Biochemist: The target is the Adaptor protein ClpS core domain-containing protein from a Bacteroidales bacterium.

Target sequence: MGDIYGESNPEEVSCIDSLSEEGNELILFNDNIHTFEYVIDCLVAICSLSYEQASNCAYIVDRKGLCTVKHGSYDELLVMYHALVEKDLKVEIR

Starting antibody Fv, with the heavy (HC) and light (LC) chains each numbered sequentially: VH: QVQLQESGPGLVAPSQSLSITCTVSGFSLDDYFVNWVRQPPGKGLEWLGMIGARGNTNYNSALKSRLSISKDNSKSQVFLKMNSLHTDDTARYYCARMDVVVLPYWGQGTTVTVSS VL: DIVLTQSPASLSASVGETVTITCRASGNVYKGLAWYQQKQGKSPQLLVYYADKLKDGVPSRFSGSGSGTQYSLKINSLQPDDFGSYYCQHHGWSTTFGGGTKLEIK

Structural biologist: Every structure and every effect on binding here is a computational prediction, not a measurement.

Biochemist: HC V100, in CDR-H3, rests against target H82. What does V100I do?

Structural biologist: It is predicted to be harmless, with no real gain. Isoleucine meets the same histidine, so the extra carbon apparently fits but adds little. The starting design remains the running best.

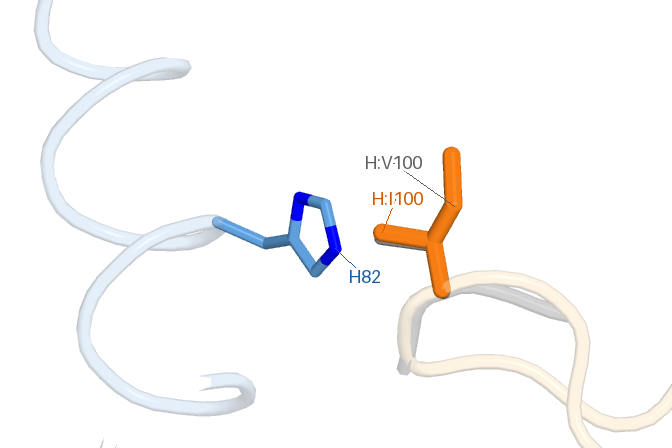
HC V100I beside target H82, with the old side chain gray, the new one orange and target residues blue. The close-ups each come from a single predicted structure, whose polar contacts are dashed; only those that persist from model to model count as bonds in the text.

Biochemist: HC N56, in CDR-H2, lies against target S73 and D75 and hydrogen-bonds with D75. How does N56I fare?

Structural biologist: Predicted affinity falls sharply, and the variant has no reliable docking position. A branched, hydrophobic side chain probably suits this polar spot badly and may distort the loop.

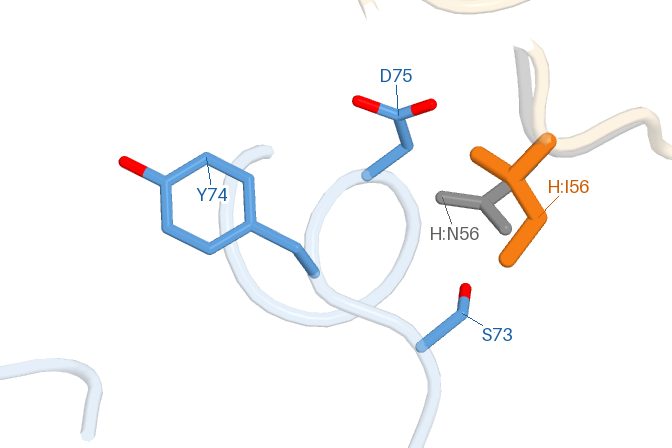
HC N56I overlaid on the earlier pose, near target S73, Y74 and D75.

Biochemist: LC W93, in CDR-L3, covers target D75, E76 and V79. What about W93H?

Structural biologist: That is a much poorer predicted binder, with no trustworthy pose. Histidine is smaller and more polar, and likely cannot replace the broad indole surface on this helix.

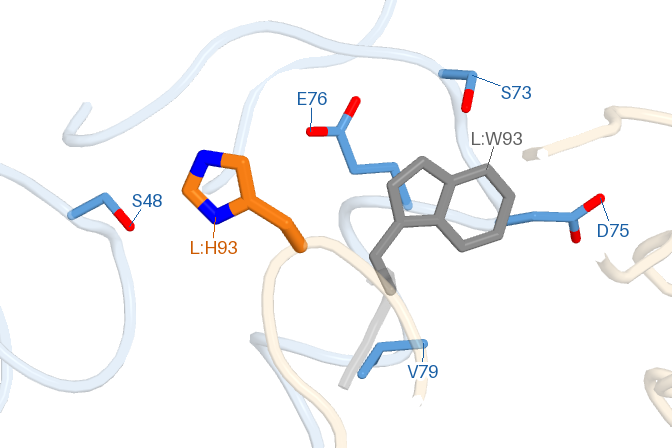
LC W93H overlaid on the earlier pose, near target D75, E76 and V79.

Biochemist: LC Y50, in CDR-L2, leans on target E86. And with Y50P?

Structural biologist: The substitution is predicted to be very harmful, leaving the placement uncertain. Proline restricts the backbone and removes its amide hydrogen, which may deform the loop.

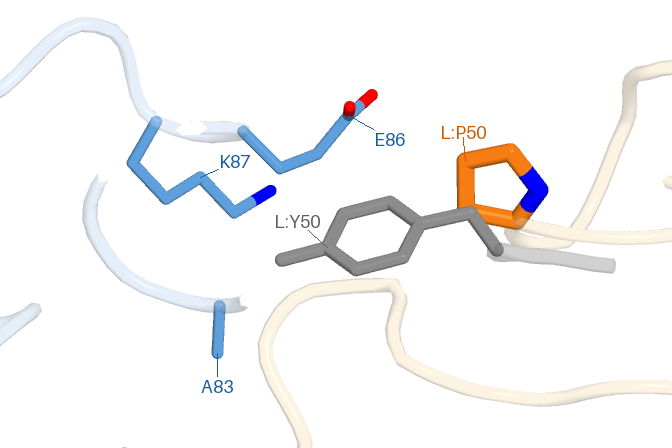
LC Y50P overlaid on the earlier pose, near target A83, E86 and K87.

Biochemist: HC G52, in CDR-H2, only grazes target D75. What happens with G52L?

Structural biologist: Predicted affinity drops steeply, and no convincing complex emerges. The backbone just beyond this glycine hydrogen-bonds to D75, so a leucine plausibly crowds that close approach.

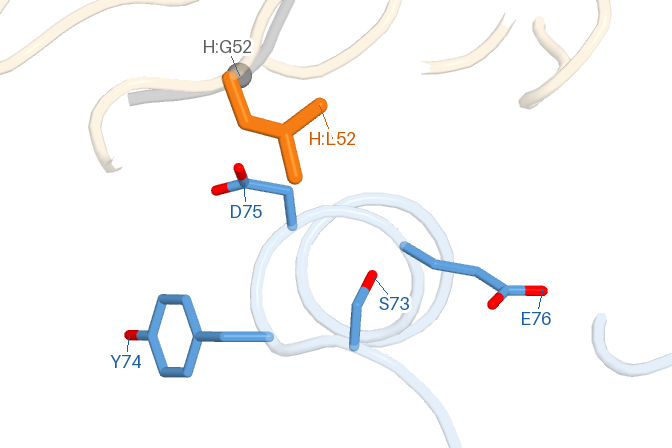
HC G52L overlaid on the earlier pose, near target S73, Y74, D75 and E76.

Biochemist: Back at the LC tyrosine that sits against target E86, what does Y50R give?

Structural biologist: A far poorer predicted binder, without a dependable pose. One might expect a salt bridge to E86, but target K87 is also nearby, and a long, positive side chain may be hard to accommodate.

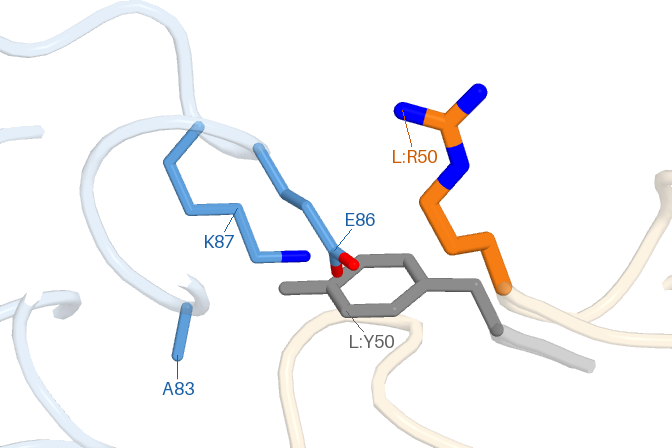
LC Y50R with target A83, E86 and K87.

Biochemist: HC R54, in CDR-H2, lies along target Y74, and its backbone hydrogen-bonds to D75. How about R54Y?

Structural biologist: It is predicted to be strongly harmful, and the docking becomes unreliable. A rigid ring may not follow Y74 as flexible arginine does, and it gives up a positive charge near an acidic patch.

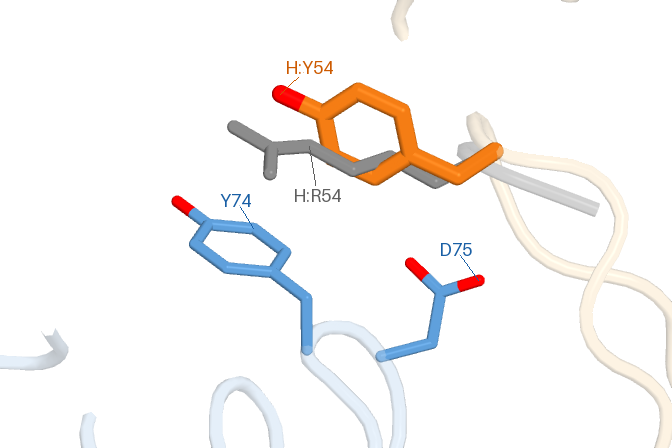
HC R54Y overlaid on the earlier pose, near target Y74 and D75.

Biochemist: What if LC Y50, still in contact with target E86, is changed by Y50D?

Structural biologist: Predicted affinity rises, and this variant becomes the running best. The aspartate sits close to the like-charged E86, and LC Y30 stops packing against target K87, so the contacts don't explain the gain. A short side chain may simply fit better than tyrosine or arginine, without proline's constraint.

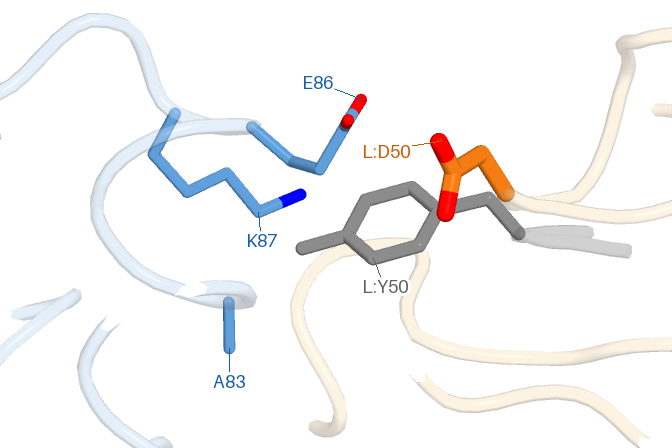
LC Y50D with target A83, E86 and K87.

Biochemist: Now take HC N56G, LC Y30L and LC Y49R together. HC N56 contacts target S73 and D75. LC Y30, in CDR-L1, touches target D41 and A45, hydrogen-bonds to D41, and makes a backbone hydrogen bond to K87. LC Y49, in the framework, has no consistent contact.

Structural biologist: The combination is a better predicted binder, and all three carry forward into the running best. HC G56 keeps a backbone hydrogen bond to D75. LC L30 loses the hydrogen bonds to D41 but packs against D41, C42 and A45 and retains the bond to K87. LC R49 just brushes target E86. Leucine may suit that partly nonpolar helix face, but no single substitution can be credited.

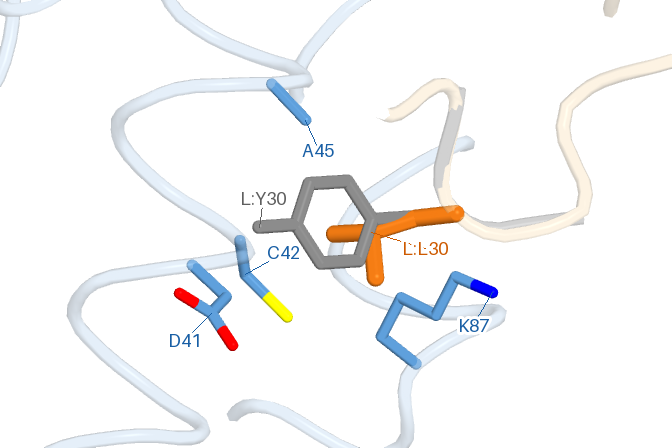
LC Y30L with target D41, C42, A45 and K87.

Biochemist: HC P104, in CDR-H3, makes no lasting contact with the target. What does P104G do?

Structural biologist: It is predicted to be helpful and joins the running best. Glycine makes no lasting contact either, so any benefit is presumably indirect, perhaps letting CDR-H3 settle more comfortably.

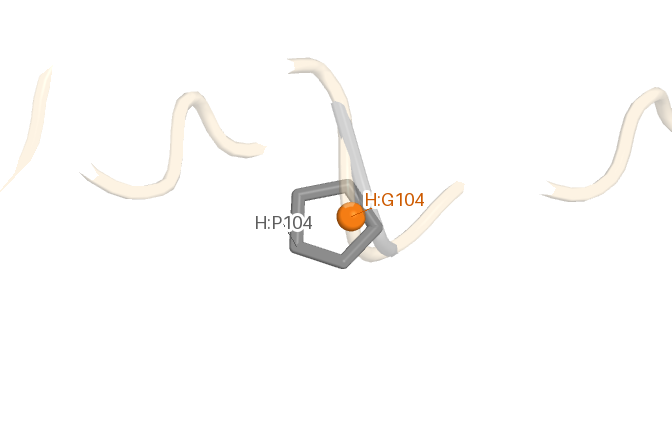
HC P104G, with no target residue close enough to be drawn.

Biochemist: HC F33, in CDR-H1, sits against target D75, L78 and V79. How does F33L compare?

Structural biologist: Predicted affinity falls. Leucine only skims those three residues, suggesting that being hydrophobic is not enough without the ring's reach.

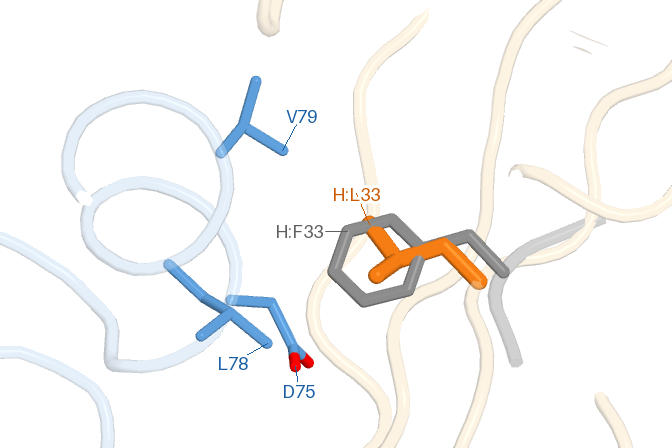
HC F33L with target D75, L78 and V79.

Biochemist: And HC F33N, replacing the same ring on target D75, L78 and V79?

Structural biologist: That variant is a much poorer predicted binder and has no credible pose. Asparagine is both short and polar, so it likely leaves L78 and V79 without a nonpolar partner.

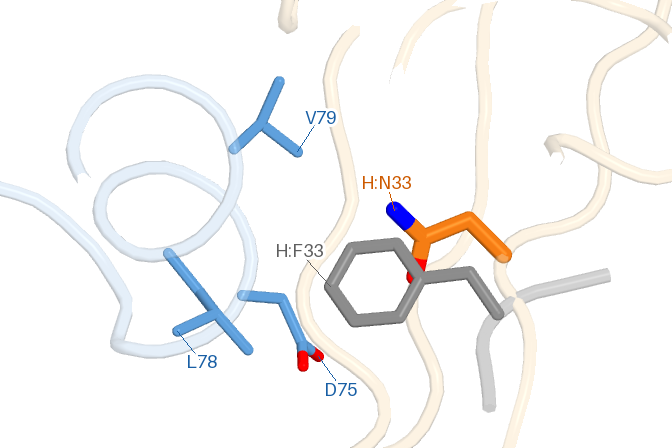
HC F33N with target D75, L78 and V79.

Biochemist: Consider HC F33W, HC A53Y and LC W93K together. HC F33 touches target D75, L78 and V79, the HC A53 backbone hydrogen-bonds to D75, and LC W93 covers D75, E76 and V79.

Structural biologist: Predicted affinity falls a long way, with no reliable placement. Losing the indole is a plausible cause, given LC W93H, but two larger HC residues could also crowd D75. Their effects cannot be separated.

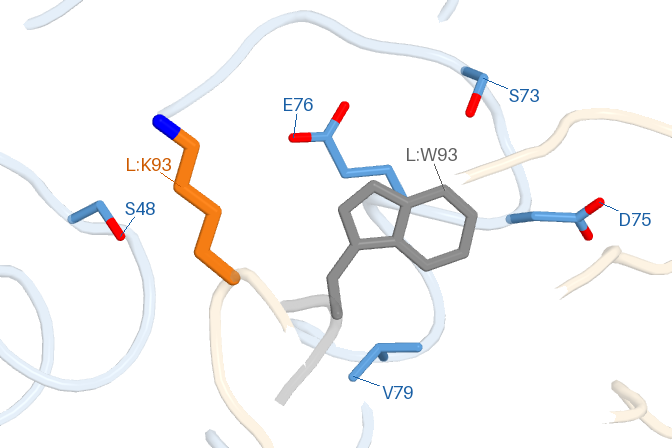
LC W93K overlaid on the earlier pose, near target D75, E76 and V79.

Biochemist: What about HC G52R with LC L30W and LC G92M? HC G52 grazes target D75, and LC G92, in CDR-L3, grazes V79. LC L30 packs against D41, C42 and A45, with its backbone bonded to K87.

Structural biologist: Together they are predicted to be severely harmful, and the complex is left uncertain. All three add bulk, so crowding is a reasonable guess, though I cannot say where.

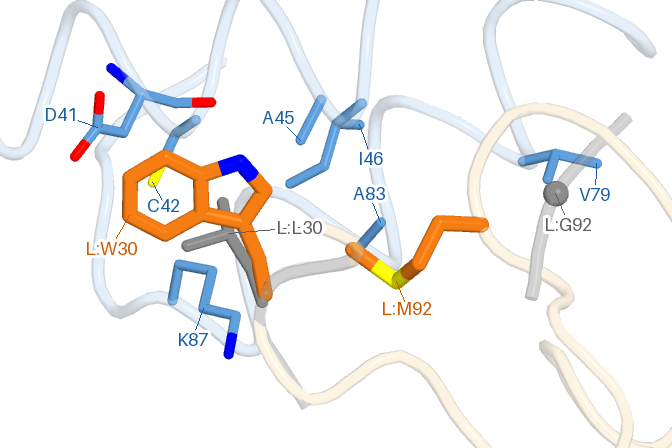
LC L30W and G92M overlaid on the earlier pose, near target D41, C42, A45, V79 and K87.

Biochemist: LC R49 makes only glancing contact with target E86. What does R49F change?

Structural biologist: Predicted affinity is essentially unchanged, so the running best keeps arginine. Phenylalanine has no consistent target contact, which suggests that a positive charge here matters little.

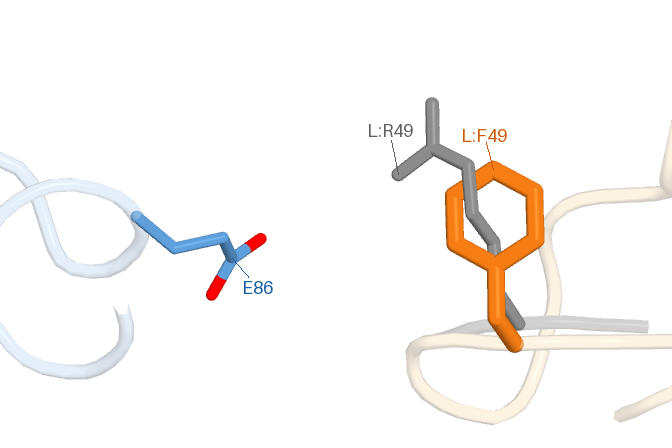
LC R49F with target E86.

Biochemist: HC G56 hydrogen-bonds to target D75 through its backbone. How does G56S do?

Structural biologist: It is predicted to be harmless but no better, and glycine stays. Serine keeps that bond, packs against D75 and adds a hydrogen bond to target S73. The position seems to accept small or polar residues, unlike isoleucine, without rewarding extra contacts.

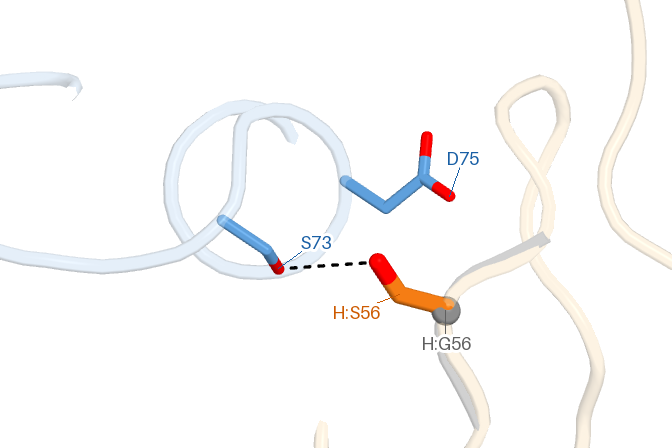
HC G56S near target S73 and D75, with the old binder overlaid on the new pose.

Biochemist: Take HC G52F, HC M98G and LC L30H together. HC G52 skims target D75, and HC M98, in CDR-H3, rests on V79. LC L30 contacts D41, C42 and A45 and bonds to K87 through its backbone.

Structural biologist: The result is a far poorer predicted binder with no settled pose. Bulk at HC 52, lost packing on V79 or a more polar residue at LC 30 could each contribute.

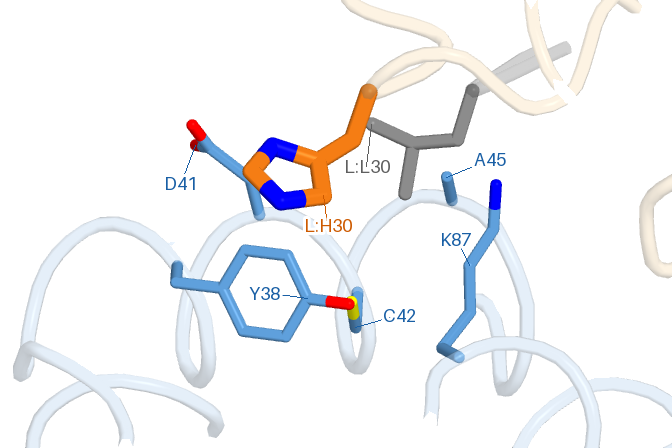
LC L30H with target D41, C42, A45 and K87.

Biochemist: And HC G52N, HC G55R and LC W93Y? HC G52 lightly touches target D75, the HC G55 backbone hydrogen-bonds to it, and LC W93 lies over D75, E76 and V79.

Structural biologist: Predicted affinity falls heavily, and the docking is unreliable. Replacing two glycines may disturb the CDR-H2 turn, and tyrosine offers less surface than tryptophan, but this variant isolates none of them.

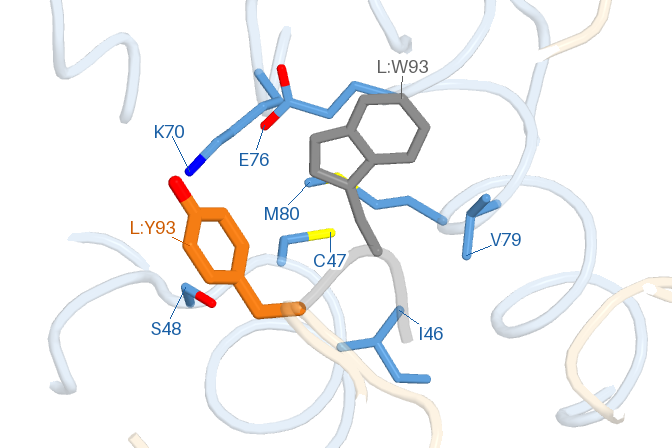
LC W93Y overlaid on the earlier pose, near target E76, V79 and M80.

Biochemist: Which design comes out best overall?

Structural biologist: The one carrying HC N56G and P104G with LC Y30L, Y49R and Y50D. It is a far better predicted binder than the start, and its interface is modelled with confidence.

Its sequence is: VH: QVQLQESGPGLVAPSQSLSITCTVSGFSLDDYFVNWVRQPPGKGLEWLGMIGARGGTNYNSALKSRLSISKDNSKSQVFLKMNSLHTDDTARYYCARMDVVVLGYWGQGTTVTVSS VL: DIVLTQSPASLSASVGETVTITCRASGNVLKGLAWYQQKQGKSPQLLVRDADKLKDGVPSRFSGSGSGTQYSLKINSLQPDDFGSYYCQHHGWSTTFGGGTKLEIK

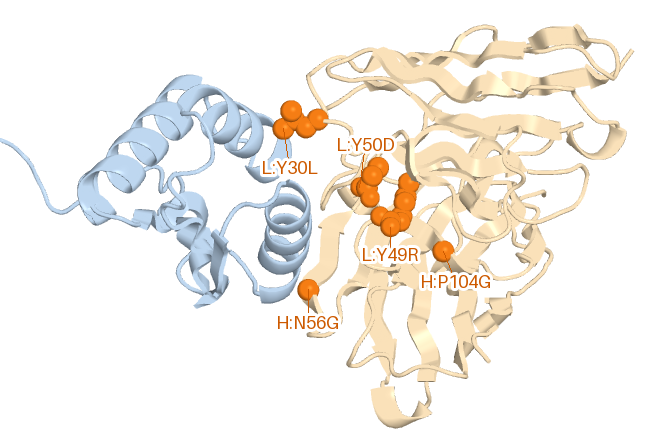
The whole final complex, with the target pale blue, the binder pale orange and side chains that differ from the start as orange spheres.

Biochemist: What does this target want from a binder?

Structural biologist: The predictions favor a close fit along the helix running from target Y74 to K87. Target D75 takes backbone hydrogen bonds from HC 53 through 56, best supported by glycine at HC 52, arginine at HC 54 against Y74, and glycine or serine at HC 56. The patch around target L78 and V79 favors large aromatics, HC F33 and LC W93, with HC M98 alongside. Valine or isoleucine at HC 100 serves for target H82.

At the edge, LC L30 covers target D41, C42 and A45, and LC K53 forms a salt bridge with E86. The short aspartate at LC 50 is favored despite its charge, as is glycine at HC 104, away from the contact surface.

The predictions argue against shrinking the two aromatics, adding bulk at HC 52, or placing tyrosine at HC 54, isoleucine at HC 56, or proline or arginine at LC 50.